# Reading a nanobody interface on ATP:cob(I)alamin adenosyltransferase

The starting design is a 122-residue nanobody that sits against a largely hydrophobic patch of helix and loop on its target, a bacterial ATP:cob(I)alamin adenosyltransferase. Every structure here is computed, and so is every verdict on whether a mutation strengthens, weakens or maintains binding; nothing is measured.

Target sequence: MDLLATAKALAERVEAEAARVKVPVAVSVMDVHGNLILQHRMNDAPLFALEISERKAYTSALIKVRTADLLPLVQPGQDLFPLLTLACGRFTAMGGGVPIRESGQVVAGLGVSGGATTQEDMAIVDAVVT

Starting nanobody: QVQLQESGGGLVQAGGSLRLSCAVSGSTFSEYTVGWYRQAPGKQREFVASINARGGTKYRDSVKGRFTISRDNAKNTVYLQMNSLKPEDTAVYYCNAFNFRTSPGFYLNLYWGQGTQVTVSS

Here is the predicted structure of the unmutated complex.
């Protein structure tokens, strides 16, 4: 699999969907070892969206779940609350990160950030990967 | 592969009781922490109760004394007994299961069920 070619195609689809819904975003794609493959910031996307999209991609690539699926378990007092401090604090449960699968195997993580809410980020990501 | 199947939801009058079941298949059930979460329309999914592999339980403060979580390892099933139900308990109830390991390396299995509706009428 050409992972860079896949990442470019994903970023193009994310940016097209983000433009369609008028939500400028940053998009990050990481491999399952935590290496950054590609990162784009659309014009007018907030600068901090780069870091957040990267953390979403990192989390979904390494933990292999949608980042939103972690959110209830990382609340104070919940069993996975300590997860937020692992990997030097790089994990996030903010929605907008999803694992990318090929033949049932996770091969990358995709992270999108820049919406006014994580629901906007999730909608963009879900439109691209479904 | 692990699958979760919730059952036992329905319509009940305030003050009534329901028992939810979460059947866990396709794995070593005894190693998982199993929890119940609920989501009302327009709200975030919130914790209700959990039971870990060793039988330790946790509850949301607002349900303590009314709800009881238990597990039956022989049936690979977790139950949520809900008593003294209130209209504010109305939600879709989701079961989840996870185990988290750091040896030999980082490893998280996390699964969610599809939910069962609980409606409490006044």
């Amino acid at each position: 699999m050409d992972l860079l070619a896949t990442a470019k195609a994903l970023a193009e689809r994310v940016e097209a969907e983000a433009a369609r819904v008028k939500v400028p975003v940053a998009v990050s794609v990481m491999d399952v070892h935590g290496n950054l493959i590609l990162q784009h910031r659309m014009n007018d996307a907030p600068l901090f969206a780069l870091e957040i999209s990267e953390r979403k991609a990192y989390t979904s690539a390494l933990i292999k779940v949608r980042t939103a699926d972690l959110l209830p378990l990382v609340q104070p007092g919940q069993d996975l609350f300590p997860l937020l401090t692992l990997a030097c604090g790089r994990f996030t449960a903010m929605g907008g990160g999803v694992p990318i699968r090929e033949s049932g195997q996770v091969v990358a993580g995709l992270g999108v950030s820049g919406g006014a809410t994580t629901q906007e980020d999730m909608a963009i990501v879900d439109a691209v990967v479904t | 592969q692990v699958q979760l199947q919730e059952s036992g939801g329905g319509l009940v009058q305030a003050g009534g009781s329901l028992r939810l079941s979460c059947a866990v298949s396709g794995s070593t059930f005894s190693e998982y922490t199993v929890g119940w979460y609920r989501q009302a329309p327009g709200k975030q999914r919130e914790f209700v109760a959990s039971i870990n592999a060793r039988g330790g339980t946790k509850y949301r403060d607002s349900v303590k004394g009314r709800f009881t979580i238990s597990r039956d390892n022989a049936k690979n099933t977790v139950y949520l007994q809900m008593n003294s139900l209130k209209p504010e308990d109305t939600a879709v109830y989701y079961c989840n299961a996870f185990n988290f390991r750091t040896s030999p390396g980082f490893y998280l299995n996390l699964y969610w069920g599809q939910g069962t509706q609980v409606t409490v009428s006044s």

Numbering runs sequentially along each chain, not by an antibody scheme. The nanobody's CDR3 lays Phe98, Phe100, Phe106, Leu108 and Leu110 across a target surface that includes Ile63, Leu73, Leu80, Leu83 and Leu86. Its framework joins in: Tyr37, Arg45 and Trp112 meet target Pro72, Phe47 rests against target Gln78, and Trp112 hydrogen-bonds to the backbone of target Asp69. From CDR2, Lys58 reaches a target loop, bonding to the Gly77 backbone and forming a salt bridge with Asp79.

This design is the first incumbent, the best so far, on which each round builds.

## Round 1

N96Y and F106Y both fall in CDR3. Asn96 only grazes target Leu73, while Phe106 lies against target Ile63, Leu83 and Leu86. Predicted binding is reduced, and the variant has no reliable pose. A hydroxyl may sit poorly among those aliphatic side chains, or the ring at 96 may crowd its neighbours.

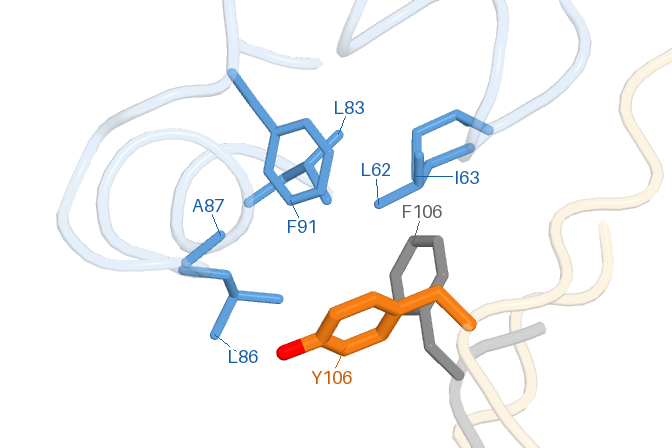
F106Y near target Ile63, Leu83 and Leu86, with the old side chain gray, the new one orange and target residues blue. Dashes in these pictures mark polar contacts in a single prediction; the text counts only contacts that most of the models share.

## Round 2

L108F and L110H replace two leucines, the first touching target Ile63 and Leu80, the second target Val65 and Leu73. The pair is predicted to be very harmful. With no trustworthy placement to inspect, I can only infer that flat rings, one of them polar, fit these sites less well than leucine.

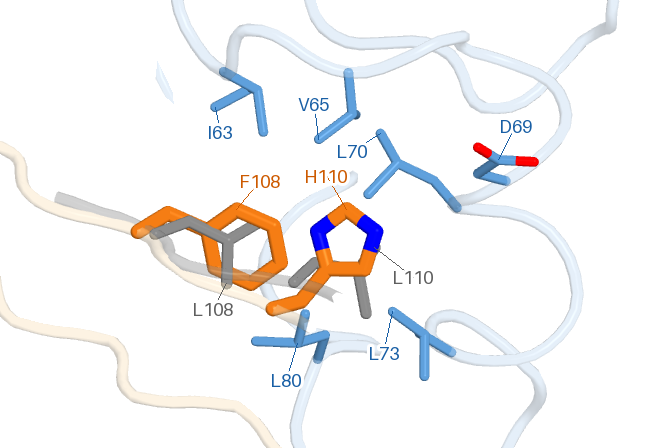
L108F and L110H with target Ile63, Val65, Leu73 and Leu80.

## Round 3

F98Y adds a hydroxyl to a ring contacting target Leu73, Asp79 and Leu80, and L108Y alters the leucine beside target Ile63 and Leu80. Predicted binding is reduced, and the docking is again uncertain. Both aromatics tried at 108 have accompanied losses, perhaps because room there is limited.

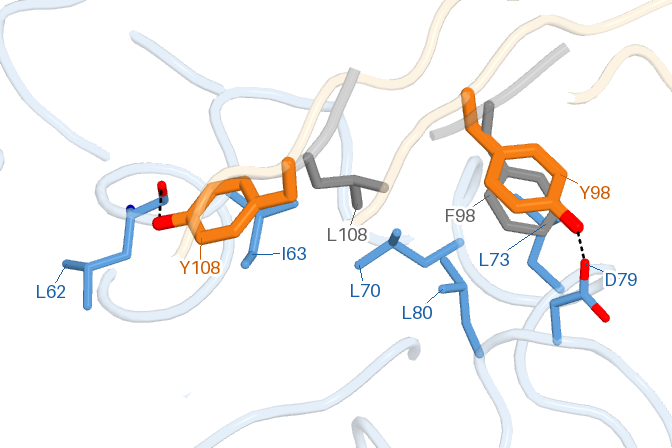
F98Y and L108Y among target Ile63, Leu73, Asp79 and Leu80.

## Round 4

N96E puts an acid where asparagine brushes target Leu73, and F100L trims the ring lying on target Leu80 and Leu86. Together they sharply reduce predicted binding. No dependable pose emerges, so a charge stranded beside leucine and lost hydrophobic area both remain possible causes.

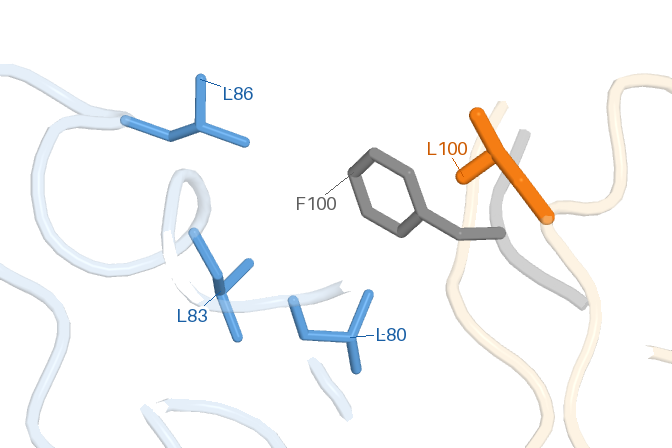
F100L, with the variant laid onto the earlier design's pose, near target Leu80, Leu83 and Leu86.

## Round 5

N96Y returns at the glancing contact with target Leu73, now with F106I at the contact with target Ile63, Leu83 and Leu86. The combination is predicted to be harmful, and its placement is unresolved. Isoleucine may cover less of the patch, though Tyr96, shared with round 1, could explain both losses.

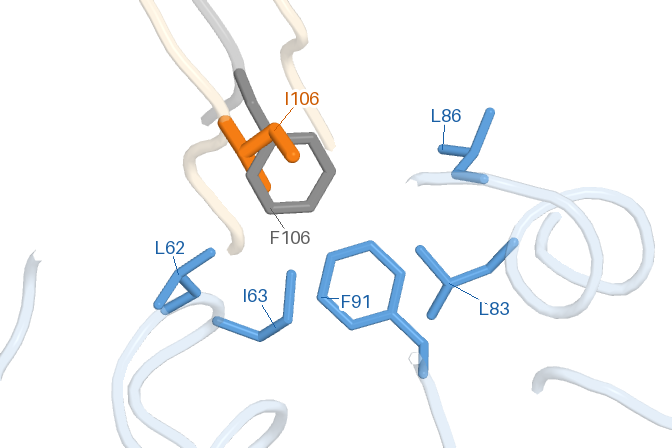
F106I facing target Ile63, Leu83 and Leu86.

## Round 6

K58T removes the lysine that bonds to target Gly77 and Asp79, while F98R swaps the ring against target Leu73, Asp79 and Leu80 for a cation. Predicted binding is greatly reduced, with no credible pose. Arginine might in principle pair with Asp79, but it would probably bring its charge in among leucines.

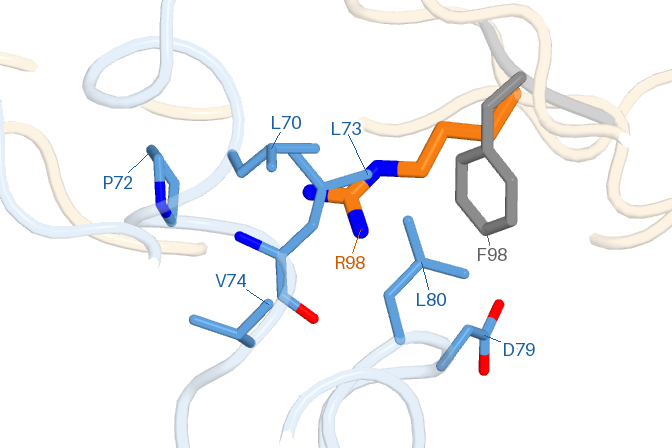
F98R, with the variant laid onto the earlier design's pose, near target Leu73, Asp79 and Leu80.

## Round 7

T33R lengthens a CDR1 residue that just reaches target Asp79, and F100L again replaces the ring on target Leu80 and Leu86. Predicted binding is improved, making this the new incumbent.

Arg33 forms a salt bridge with Asp79, while Leu100 keeps only a faint contact with Leu80. Target Leu73 trades the nanobody's Phe98 for its Tyr37 and Asn96. The salt bridge is the likely gain, although neither mutation is tested alone. Since Leu100 is tolerated here, suspicion for round 4 shifts toward Glu96.

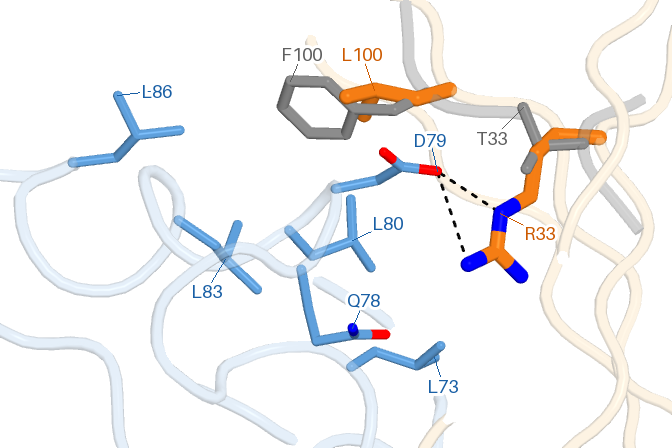
T33R and F100L around target Asp79, Leu80 and Leu86.

## Round 8

N96D charges a residue now resting against target Leu73, and L108T shortens the leucine on target Ile63 and Leu80. This is predicted to be strongly harmful. The complex cannot be placed with confidence, but both mutations add polarity at greasy contacts, where shedding water would plausibly go unrepaid.

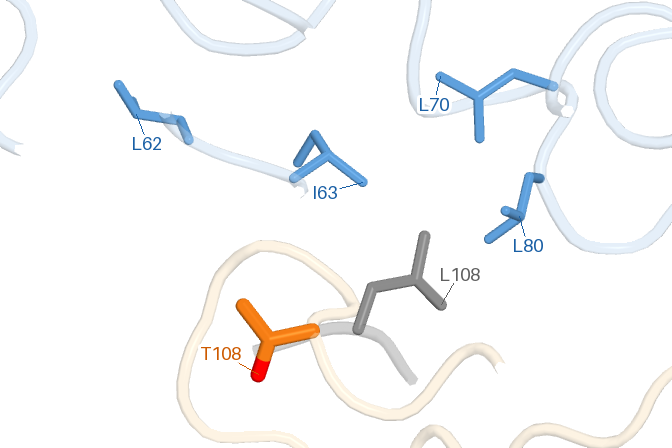
L108T near target Ile63, Leu70 and Leu80.

## Round 9

F98Y and F106Y add hydroxyls to two rings, one touching target Asp79 and Leu80, the other target Ile63, Leu83 and Leu86. Predicted binding is reduced.

Tyr98 hydrogen-bonds to Asp79 and keeps Leu80. Tyr106 retains Leu86 but leaves Ile63 and Leu83 for target Phe91, and the nanobody's Asn96 loses target Leu73. The displaced packing seems to cost more than the new bond returns.

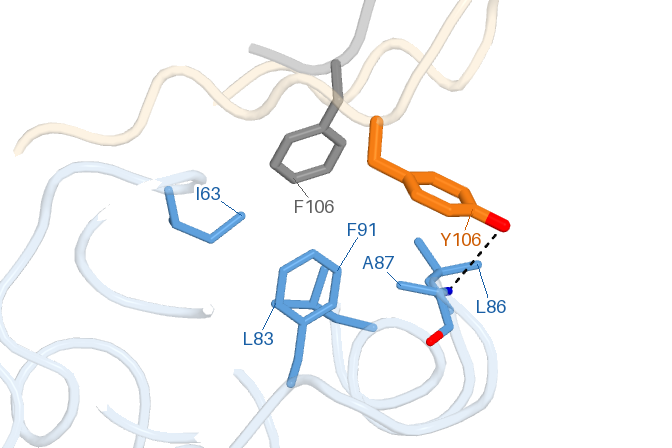
F106Y with target Ile63, Leu83, Leu86 and Phe91.

## Round 10

F98L shrinks the side chain against target Asp79 and Leu80, and L100Y enlarges one that hardly reaches Leu80. The pair is predicted to be helpful and joins Arg33 in the incumbent.

Leu98 keeps both contacts, while Tyr100 leans on Leu80 and hydrogen-bonds to the Asp79 backbone. Tyrosine probably suits this spot because polar and nonpolar partners lie side by side. The gain comes despite the nanobody losing the salt bridge from Lys58, along with the contacts of Asn96 to target Leu73 and Phe106 to target Leu86.

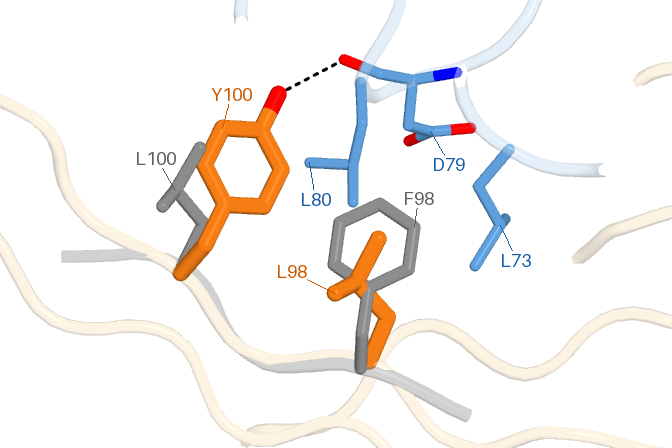
F98L and L100Y beside target Leu73, Asp79 and Leu80.

## Round 11

G56S in CDR2 and T102L in CDR3 change residues with no persistent target contact. Predicted binding is improved, and both are carried forward.

Ser56 still makes no lasting contact, but Leu102 settles against target Pro82 and Leu86, and the nanobody's Tyr100 gains packing against target Asp79. Extended hydrophobic coverage is the simplest explanation, though an indirect effect of serine cannot be excluded.

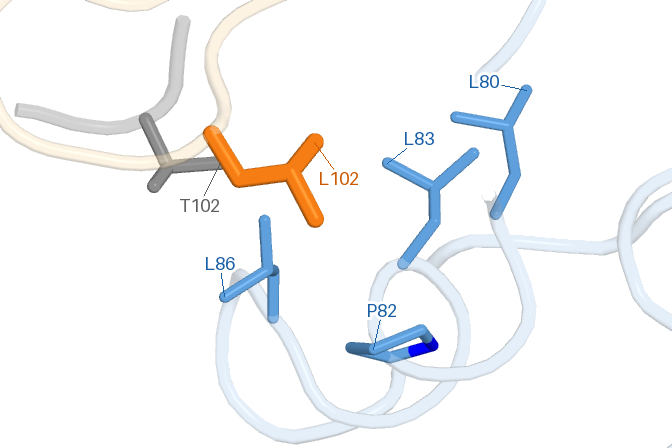
T102L near target Pro82, Leu83 and Leu86.

## Round 12

L98H alters the leucine on target Asp79 and Leu80, and F106L the ring on target Ile63 and Leu83. Here predicted binding is much reduced.

His98 hydrogen-bonds to Asp79 but gives up its packing, and Leu106 reaches only Ile63. The nanobody's Tyr37 and Tyr100 also lose packing against target Gln78 and Asp79, respectively. As in round 9, a bond from position 98 apparently cannot offset lost nonpolar contact.

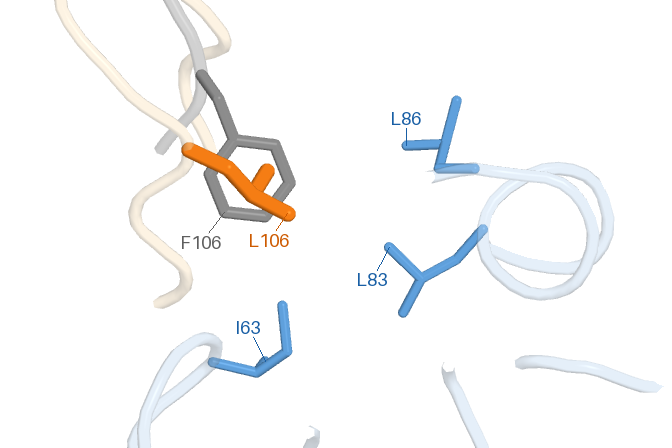
F106L with target Ile63, Leu83 and Leu86.

## Round 13

Y100F and F106Y effectively move a hydroxyl between rings. Tyr100 covers target Asp79 and Leu80 and bonds to both the backbone and side chain of Asp79; Phe106 touches target Ile63 and Leu83. The exchange is predicted to be very harmful.

Phe100 keeps only Leu80, and Tyr106 again abandons Ile63 and Leu83, touching just target Leu86. New contacts from the nanobody's Tyr37 and Trp112 to target Leu73 do not rescue it. The hydroxyl seems to belong where it has a polar partner.

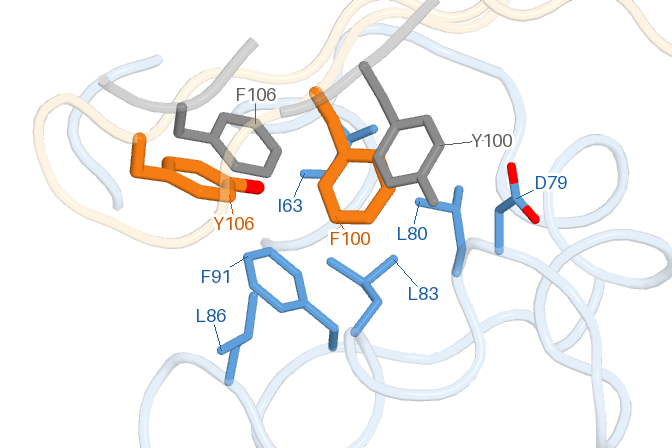
F106Y and Y100F with target Ile63, Asp79, Leu80, Leu83 and Leu86.

## Round 14

L98G deletes the side chain against target Asp79 and Leu80, and L110I reshapes the one now against target Asp69, Leu70 and Leu73. Predicted binding is reduced by a wide margin.

Gly98 has no stable contact, and Ile110 keeps Leu73 but exchanges the other two for Leu80. The nanobody's Tyr100 loses its backbone bond to Asp79, although Lys58 recovers its salt bridge and Tyr37 and Trp112 gain Leu73. Glycine may leave a cavity and loosen CDR3.

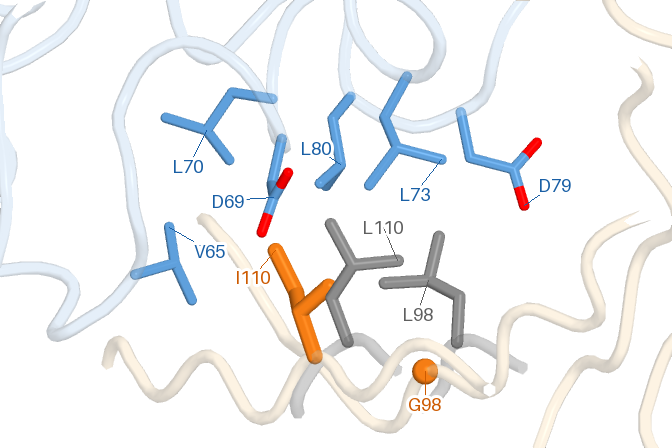
L110I and L98G with target Asp69, Leu70, Leu73, Asp79 and Leu80.

## Round 15

Y100N replaces the ring that bonds to target Asp79 and covers Leu80, while L110Y enlarges the leucine on target Asp69, Leu70 and Leu73. These are predicted to be severely harmful, and no convincing pose results. Asparagine may be too short to do tyrosine's job, and tyrosine too bulky for leucine's site.

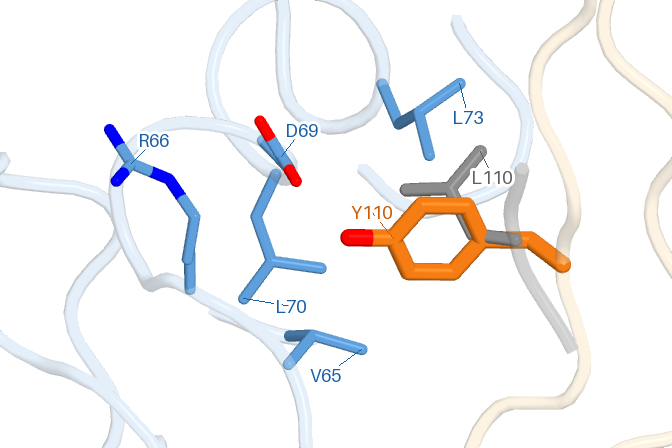
L110Y near target Asp69, Leu70 and Leu73.

## Round 16

Y100D puts an acid in place of the tyrosine on target Asp79 and Leu80, and Y107P changes a residue with no consistent target contact. The result is a large reduction in predicted binding.

Asp100 merely skims Leu80, and Pro107 makes no steady contact, though the nanobody's Tyr37 picks up target Leu73. The bonds to Asp79 are gone, the two carboxylates probably repel, and proline may distort the loop.

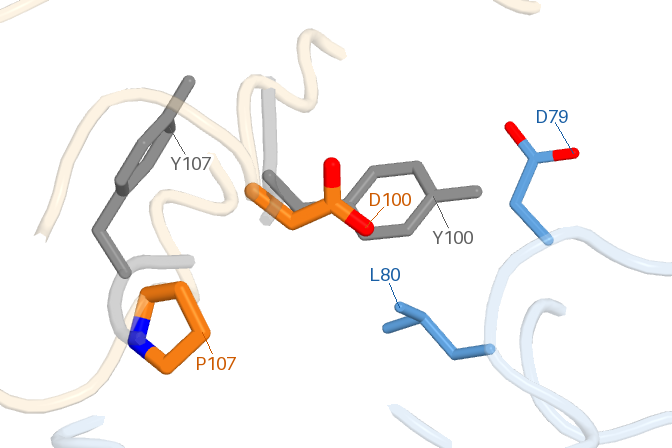
Y100D and Y107P near target Asp79 and Leu80.

## What this target wants

The best design is the round 11 incumbent, carrying T33R, G56S, F98L, L100Y (originally Phe100) and T102L. Its predicted binding is greatly improved over the start, and its interface is modelled with confidence.

Final nanobody: QVQLQESGGGLVQAGGSLRLSCAVSGSTFSEYRVGWYRQAPGKQREFVASINARGSTKYRDSVKGRFTISRDNAKNTVYLQMNSLKPEDTAVYYCNALNYRLSPGFYLNLYWGQGTQVTVSS

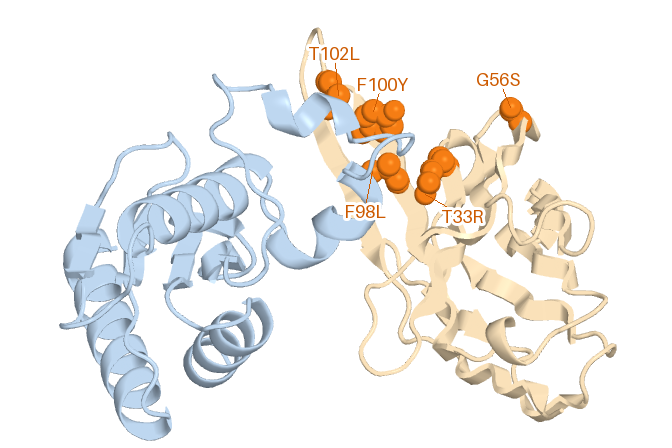
The final complex, with the target pale blue, the nanobody pale orange and side chains that differ from the start as orange spheres.

The predictions favor a hydrophobic CDR3 with polar contacts focused on target Asp79. That acid is served by the nanobody's Arg33, which supplies a counter-charge, and Tyr100, which hydrogen-bonds while covering target Leu80. Around them, the favored binder has Leu98 against target Leu80, Leu102 on Pro82 and Leu86, Phe106 on Ile63 and Leu83, Leu108 on Ile63 and Leu80, and Leu110 on Asp69, Leu70 and Leu73. Its framework residues Tyr37, Arg45, Phe47 and Trp112, never varied, hold target Asp69, Pro72 and Gln78.

Because mutations come in pairs, the warnings for single positions are inferences. The predictions disfavor acids or tyrosine at nanobody position 96, polar residues or glycine at 98, short polar residues at 100, tyrosine or aliphatics at 106, and departures from leucine at 108 and 110. They favor adding a polar bond where the hydrophobic fit around it survives.